# Mutating a minibinder against sarcosine oxidase subunit gamma

The binder covers a patch of bacterial sarcosine oxidase subunit gamma built from strands, with neighboring loops and helices, where hydrophobic side chains lie among charged ones.

Target sequence: MARSARARRCACTIWGRASPRASRSCRSSTPRERAFMVEPSEWPAPIEAAGLAVRMEEGMQAATLRYFEPGGAFAAAVREASGAALPQPLEAAQSADGQLTLAWCSPTETLLLTPSAERLAQLEARLASAPDGCLVNLSGGLEVLRVTGERLAELLSCLGGTASVPRPGEARRSRVADVPVLALSVRPGEALLLVDRAYAEHLMGWIRETLLDFEGA

The 70-residue starting minibinder: QHYNFFFNIEIDQYFKDDKALDAIQDALEKNGGKPLSREEIEKIADKQGFSPKEKKIFKILLYSASLYYH

This is the structural model for those sequences.
């Protein structure tokens, strides 16, 4: 059911959320200095250009951990259930077994990534009764882009500004091509960009256009 | 500056109509942009008729939103 016009307007103003039909309008800001045509509606192909590789990660499971207090009972429940602590501000880290990546988003919010649907389901079940917080499954609403290469920082600086570039062990919020993005890194030469699925094709197209300029430089 | 990037995805996962989002927006407007207390959040959540799971998620999302509404 479509939202009412009143509710849709308020949501867009407060949360920066586009209307349910807004995916088409979000593509209006693309520069056109190159003659390339963006392919519509197809699964975005991996990009390899300028010493960089960018691809969408299939099968990555995502959730947020939301809580009232970062040092409270929920944080303890997360450590007990996952073996990993909630990250400190601006930190991103993997669990010791490499199965979980946790990235700080705000004083009340941590992103959790895992390639294992089974592991996410187990965490969801174990945290269902935890006090003062919850795990919120993001199934199907989020896309993860993996960016690798030695010019990674240069690309990300061009897309979202220097302050938005994560070093290994960091998570940074930014806007890339007017799309809200969480960028995180757990090792050199590699970053993950997390984006609302509705904007993933737009972001990939923008990155492709940007990389053509890198090759021309 | 700090934008709640996942809020819309989270709402859509657990709430099939606009009641939760409308209730959050109404609460934030009436509170004048100040963070909501735990007691205020409980009172607002109690009025909505959510299931226990929905109520838990609603309360935390409302709390988080109240920190960033401005």
């Amino acid at each position: 059911m479509a939202r009412s016009a009143r509710a849709r307007r308020c949501a867009c103003t407060i949360w920066g959320r586009a209307s349910p039909r807004a995916s088409r309008s979000c593509r209006s800001s693309t520069p056109r200095e190159r003659a390339f045509m963006v392919e519509p509606s197809e699964w975005p192909a991996p990009i390899e250009a300028a010493g960089l590789a960018v691809r969408m990660e299939e099968g990555m499971q995502a959730a947020t951990l939301r809580y009232f207090e970062p040092g409270g009972a929920f944080a303890a429940a997360v450590r007990e259930a996952s073996g990993a602590a909630l990250p400190q501000p601006l930190e991103a880290a993997q669990s010791a077994d490499g199965q979980l990546t946790l990235a700080w988003c705000s004083p009340t919010e941590t992103l959790l990534l895992t390639p294992s649907a089974e592991r996410l389901a187990q965490l969801e079940a174990r945290l269902a009764s935890a006090p003062d917080g919850c795990l919120v499954n993001l199934s199907g609403g989020l896309e993860v882009l993996r960016v690798t290469g030695e010019r990674l920082a240069e690309l990300l600086s061009c897309l979202g500004g220097t302050a938005s570039v994560p070093r290994p062990g960091e998570a940074r919020r930014s806007r890339v091509a007017d799309v809200p993005v969480l960028a995180l890194s757990v090792r050199p030469g590699e970053a993950l960009l997390l984006v609302d699925r509705a904007y993933a094709e737009h972001l990939m197209g923008w990155i492709r256009e940007t990389l053509l300029d890198f090759e021309g430089a | 500056q700090h934008y709640n990037f996942f809020f819309n995805i989270e709402i859509d996962q657990y709430f099939k109509d606009d009641k939760a989002l409308d209730a959050i927006q109404d609460a934030l407007e009436k509170n004048g942009g100040k963070p909501l207390s735990r007691e205020e959040i409980e009172k607002i959540a109690d009025k909505q008729g959510f299931s226990p799971k929905e109520k838990k998620i609603f309360k935390i999302l409302l709390y988080s939103a109240s920190l960033y509404y401005h």

All structures and binding effects here are a model's informed guesses, and none has been measured. Each mutant is made from the incumbent, the best design so far, and compared with it. Mutations are always in the binder.

## E10I

What happens when a glutamate in helix 1 becomes isoleucine?

Prediction: E10I is predicted to destabilize the complex. Isoleucine still touches target R66, V136 and L138, but gives up the hydrogen bond to T64 and the salt bridge to R66, and the binder shifts. Leaving these polar groups uncompensated may be the cost.

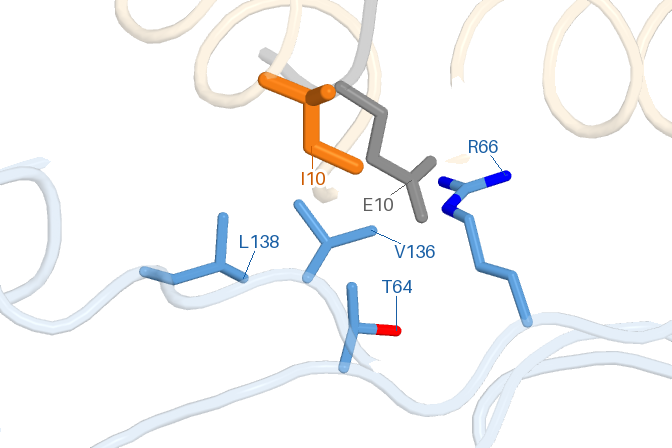
E10I, with the old side chain in gray, the new one in orange, and target T64, R66, V136 and L138 in blue. Only one of the repeated predictions is pictured each time, with dashes for its possible hydrogen bonds; the text goes by what most predictions agree on, which may be fewer bonds.

## E29A and Y63V

How does the design fare with smaller side chains in helices 2 and 4?

Prediction: E29A with Y63V is predicted to be strongly deleterious. Position 29 makes no lasting contact in either form. Binder Y63 rests against target F68 and T108, whereas valine reaches only F68, and binder S64 also loses its hydrogen bond to T108. Y63V is the likelier cause, though it is not tested alone.

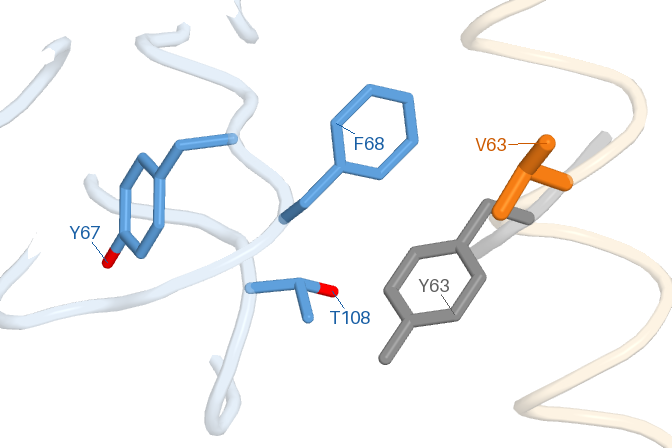
Y63V beside target Y67, F68 and T108.

## L21F and Y63L

What if helix 2 gains an aromatic ring and helix 4 gives one up?

Prediction: With L21F and Y63L, the design is much less likely to bind, by the model. Position 21 meets target W15 either way. Leucine at 63, like valine, keeps target F68 but misses T108, which suggests that tyrosine's reach matters.

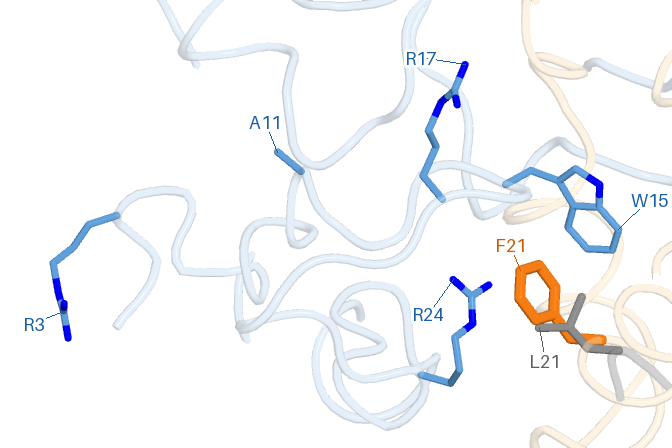
L21F near target A11, W15 and R17.

## I9V

Does one methyl group in helix 1 make a difference?

Prediction: I9V is predicted to be damaging. Isoleucine fits against target L138, G141, L142 and D196, while valine retains only L138 and G141. The shorter side chain probably underfills this site.

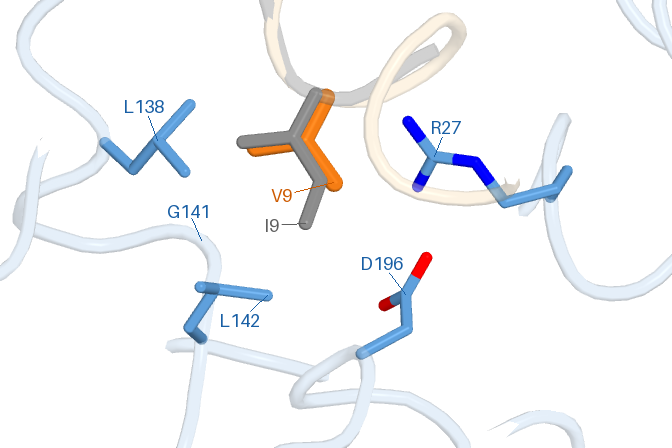
I9V with target L138, G141, L142 and D196.

## N4D and E10T

What follows from adding an acid to the opening loop and removing one from helix 1?

Prediction: N4D with E10T is predicted to stabilize the complex, and this mutant becomes the incumbent. At position 4, a hydrogen bond to target R66 becomes a salt bridge, despite the like charge of target E109 nearby. Threonine at 10 drops glutamate's polar contacts and touches only target V136. The binder shifts, bringing its F6 against target E109. D4 may take over as the partner of R66, but neither mutation can be credited alone.

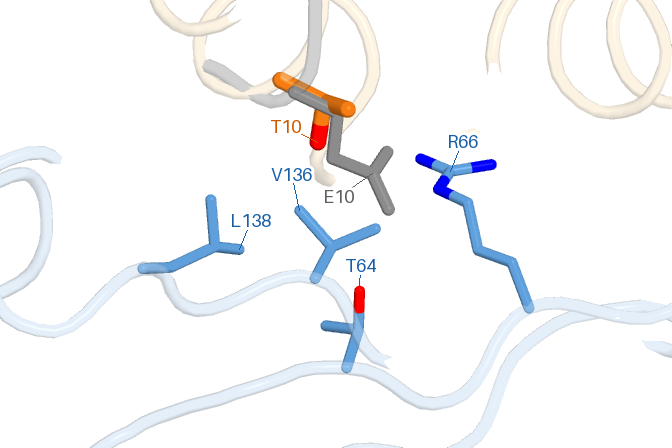
E10T with target T64, R66, V136 and L138.

## F6N and F7D

How do polar residues compare with two adjacent phenylalanines?

Prediction: F6N with F7D is predicted to destabilize the complex greatly. Binder F6 nestles among target T64, C105, E109, L111, L138, L142 and L182. Asparagine keeps only L138 and E109, hydrogen-bonding to the latter. Position 7, which only grazed target R66, now forms a salt bridge with it close to the acidic E109, while binder D4 loses its own. Emptying a largely hydrophobic pocket is plausibly the main penalty.

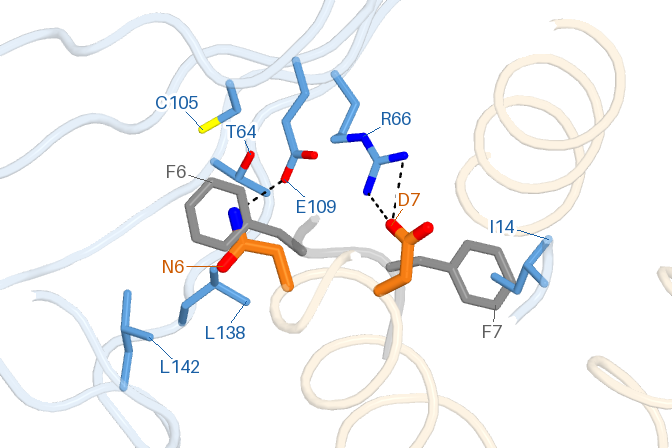
F6N and F7D among target T64, R66, C105, E109, L138 and L142.

## D12E

What does lengthening an acid in helix 1 do?

Prediction: D12E is predicted to be neutral and is not kept. In this incumbent, neither acid holds a steady contact with the target, so the extra length seems to have little to act on.

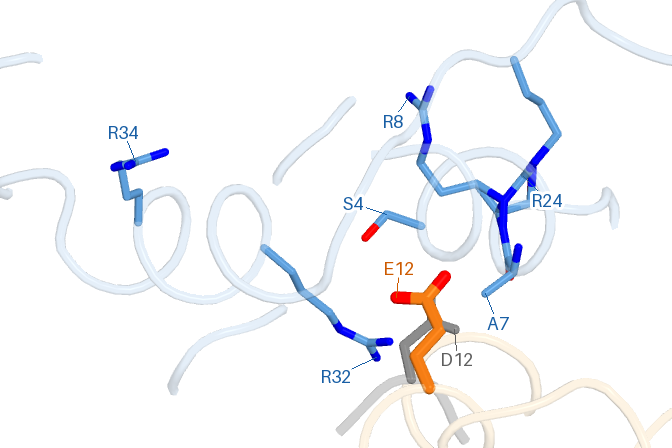
D12E with target R8, R24, R32 and R34.

## K16R and R38L

What comes of an arginine in a loop and a leucine in helix 3?

Prediction: K16R with R38L is predicted to be deleterious. Position 16 loses only a glancing touch on target R27. Leucine at 38 preserves the contact with target F68 but cannot make arginine's salt bridge to D132, probably the greater loss.

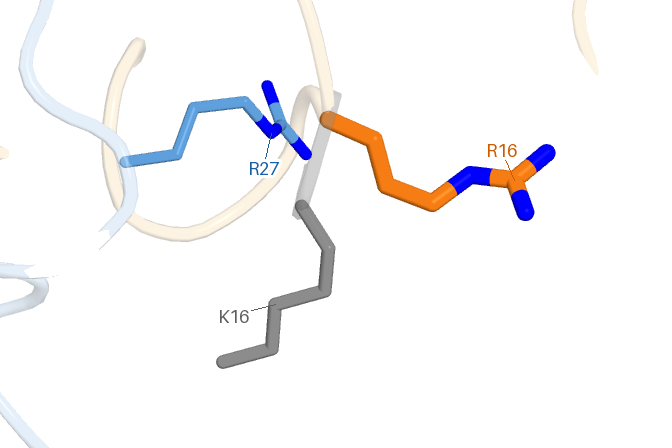
K16R beside target R27.

## K16Y

And if that loop lysine becomes tyrosine?

Prediction: K16Y is predicted to be tolerated, with no real gain, so the incumbent stands. Tyrosine trades the brush with target R27 for packing against P31. Elsewhere, binder S64 gains a hydrogen bond to target R66 as binder D4 loses its salt bridge, and such changes may cancel.

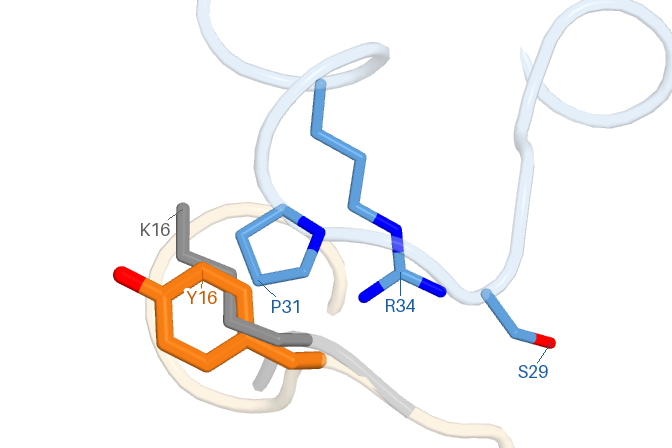
K16Y near target S29, P31 and R34.

## Q25K and R38E

How does the complex respond to a new positive charge in helix 2 and a charge reversal in helix 3?

Prediction: Q25K with R38E is predicted to be severely damaging. Position 25 has no stable contact before or after. Glutamate at 38 loses both target F68 and D132, and repulsion from the acidic D132 is a reasonable explanation.

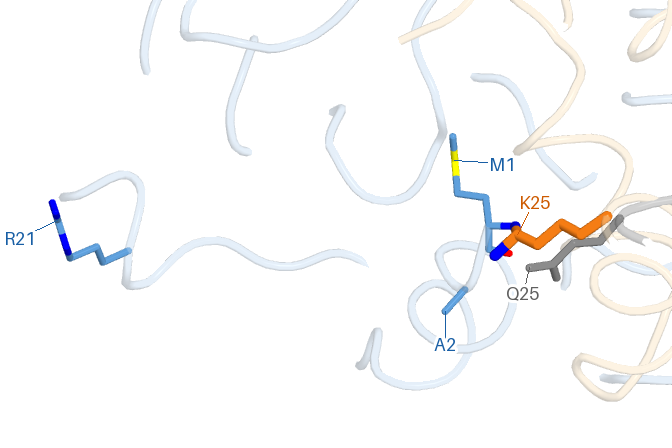
Q25K with target M1, A2 and R21.

## I60L

Does it matter where a side chain in helix 4 branches?

Prediction: I60L is predicted to be beneficial and is carried forward. Leucine keeps isoleucine's contacts with target R66, Y67, F68 and G133 and adds C134. As the binder resettles, its Y14 hydrogen-bonds to the backbone of target N137 and its K53 pairs with target E124. The two side chains are equal in size, so the gain presumably comes from shape.

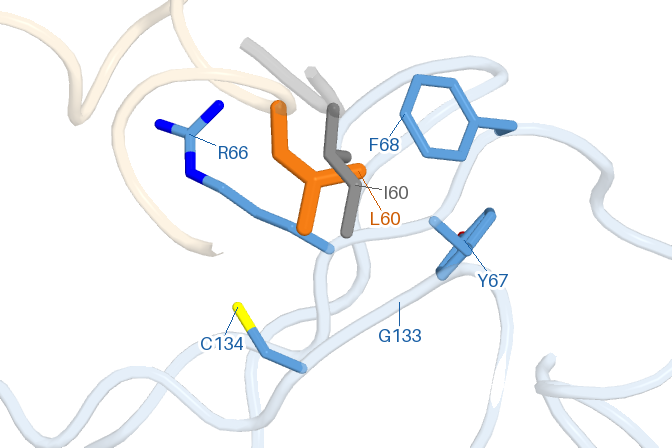
I60L against target R66, Y67, F68, G133 and C134.

## T10E and A65L

What if glutamate returns to position 10 while an alanine in helix 4 grows?

Prediction: T10E and A65L make the design less likely to bind, by the model. Position 65 stays clear of the target. Where threonine now only skims the surface, glutamate regains its bonds to target T64 and R66 but lies near E109. With binder D4 present, this may crowd too much negative charge together.

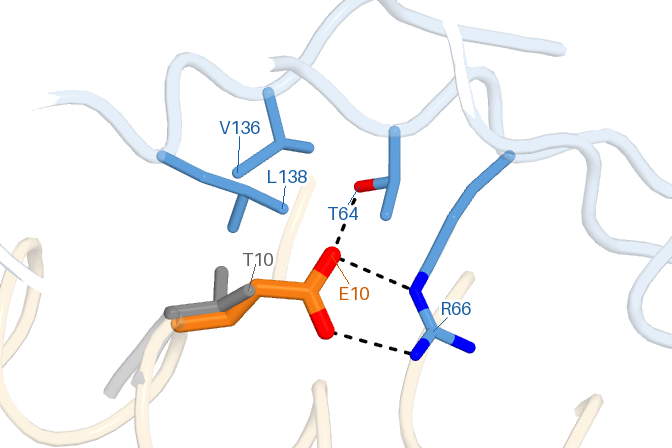
T10E with target T64, R66, V136 and L138.

## T10I and R38A

How do nonpolar residues fare at positions 10 and 38?

Prediction: T10I with R38A is predicted to destabilize the complex. Isoleucine makes fuller contact with target R66 and V136, but alanine at 38 loses target F68 and D132. This fits the other replacements of R38, although isoleucine may share the blame.

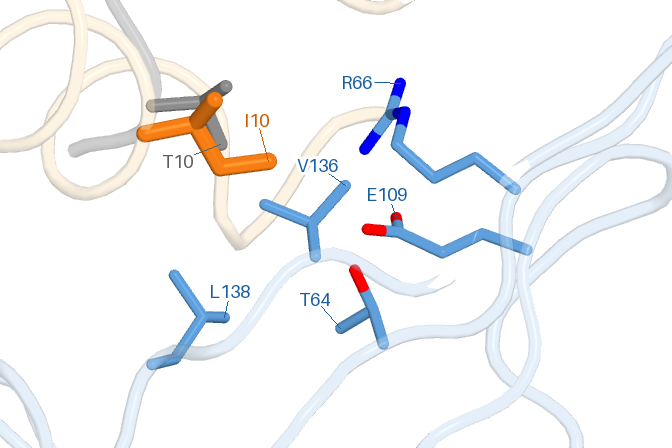
T10I among target T64, R66, E109, V136 and L138.

## Q13I and K53N

What is the effect of isoleucine in helix 1 together with asparagine in helix 4?

Prediction: Q13I with K53N is predicted to be neutral and is not adopted. Isoleucine stays against target L138 without glutamine's hydrogen bond to the N137 backbone, and position 53 loses its salt bridge to target E124. Neither bond appears essential.

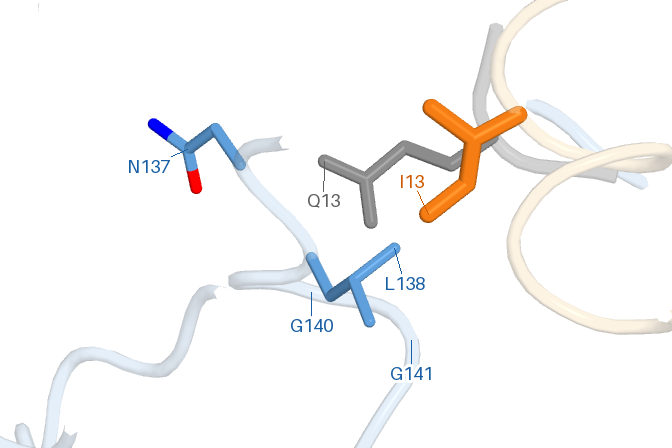
Q13I beside target N137, L138, G140 and G141.

## Q1S and Q13I

What if the same isoleucine is paired with serine at the N terminus?

Prediction: Q1S with Q13I is predicted to be tolerated, leaving the incumbent in place. Neither residue at position 1 engages the target. Position 13 again keeps target L138 and loses the bond to N137, suggesting that packing suffices here.

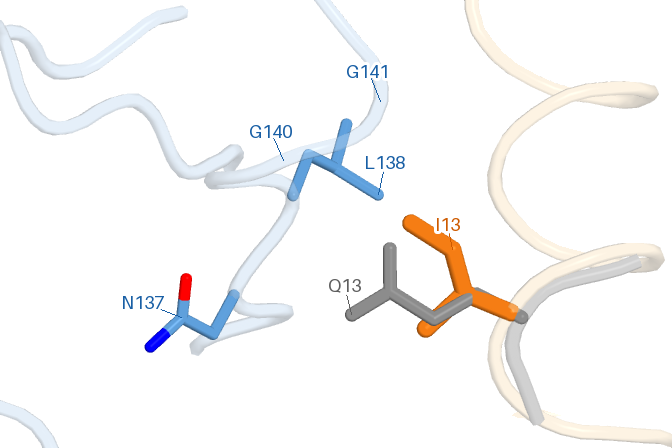
Q13I with target N137, L138, G140 and G141.

## Q25E and I57H

What happens with glutamate in helix 2 and histidine in helix 4?

Prediction: Q25E with I57H is predicted to be deleterious. In this incumbent, Q25 hydrogen-bonds to target T13 and leans on I14, and glutamate does neither. Histidine at 57 presses on target C134, which isoleucine only grazed. The binder shifts and its Y14 loses the bond to target N137. Either mutation could be responsible.

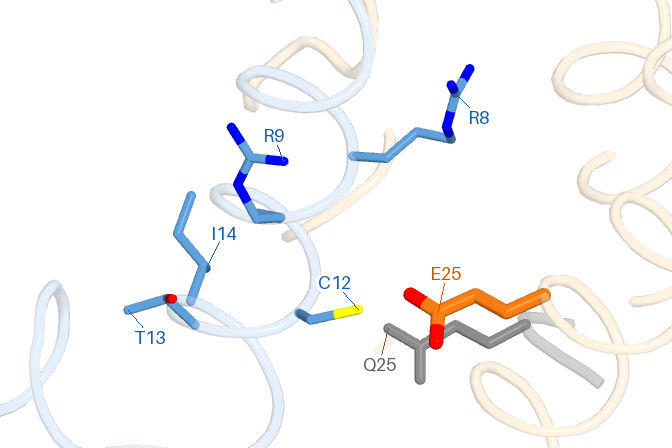
Q25E near target R9, T13 and I14.

## What this target wants

The best design carries N4D, E10T and I60L. By the model, it is far more likely to bind than the starting design, and its interface is predicted with confidence.

Final sequence: QHYDFFFNITIDQYFKDDKALDAIQDALEKNGGKPLSREEIEKIADKQGFSPKEKKIFKLLLYSASLYYH

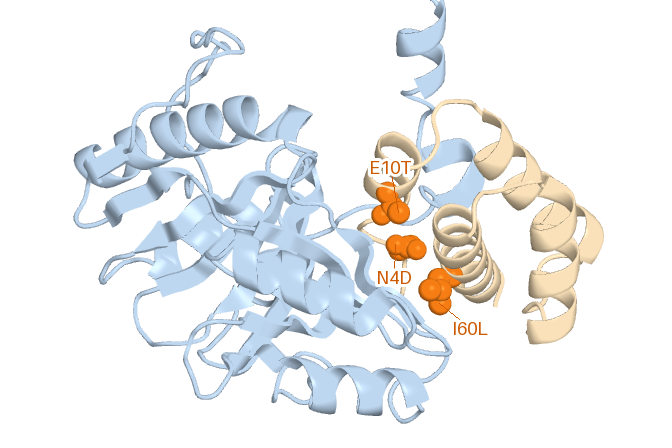
The final complex, with the target in pale blue, the binder in pale orange and the side chains of N4D, E10T and I60L as orange spheres.

The predictions favor well-fitted hydrophobic side chains at two sites. At one, binder F6 fills the pocket lined by target L138, L142 and L182, with I9 alongside. At the other, binder L60 lies against target F68 and C134, and Y63 spans target F68 and T108.

Among polar residues, they favor arginine at binder position 38, opposite target D132, and aspartate at 4 combined with threonine at 10, near target R66. Binder positions 1, 12, 13, 16 and 53 each tolerate at least one substitution.

The predictions argue against shortening I9, putting isoleucine at 10 or adding further acids near target E109. They also disfavor mutants that remove the ring at 6 or 63 or the arginine at 38. Except for I9V and E10I, these warnings rest on paired mutations.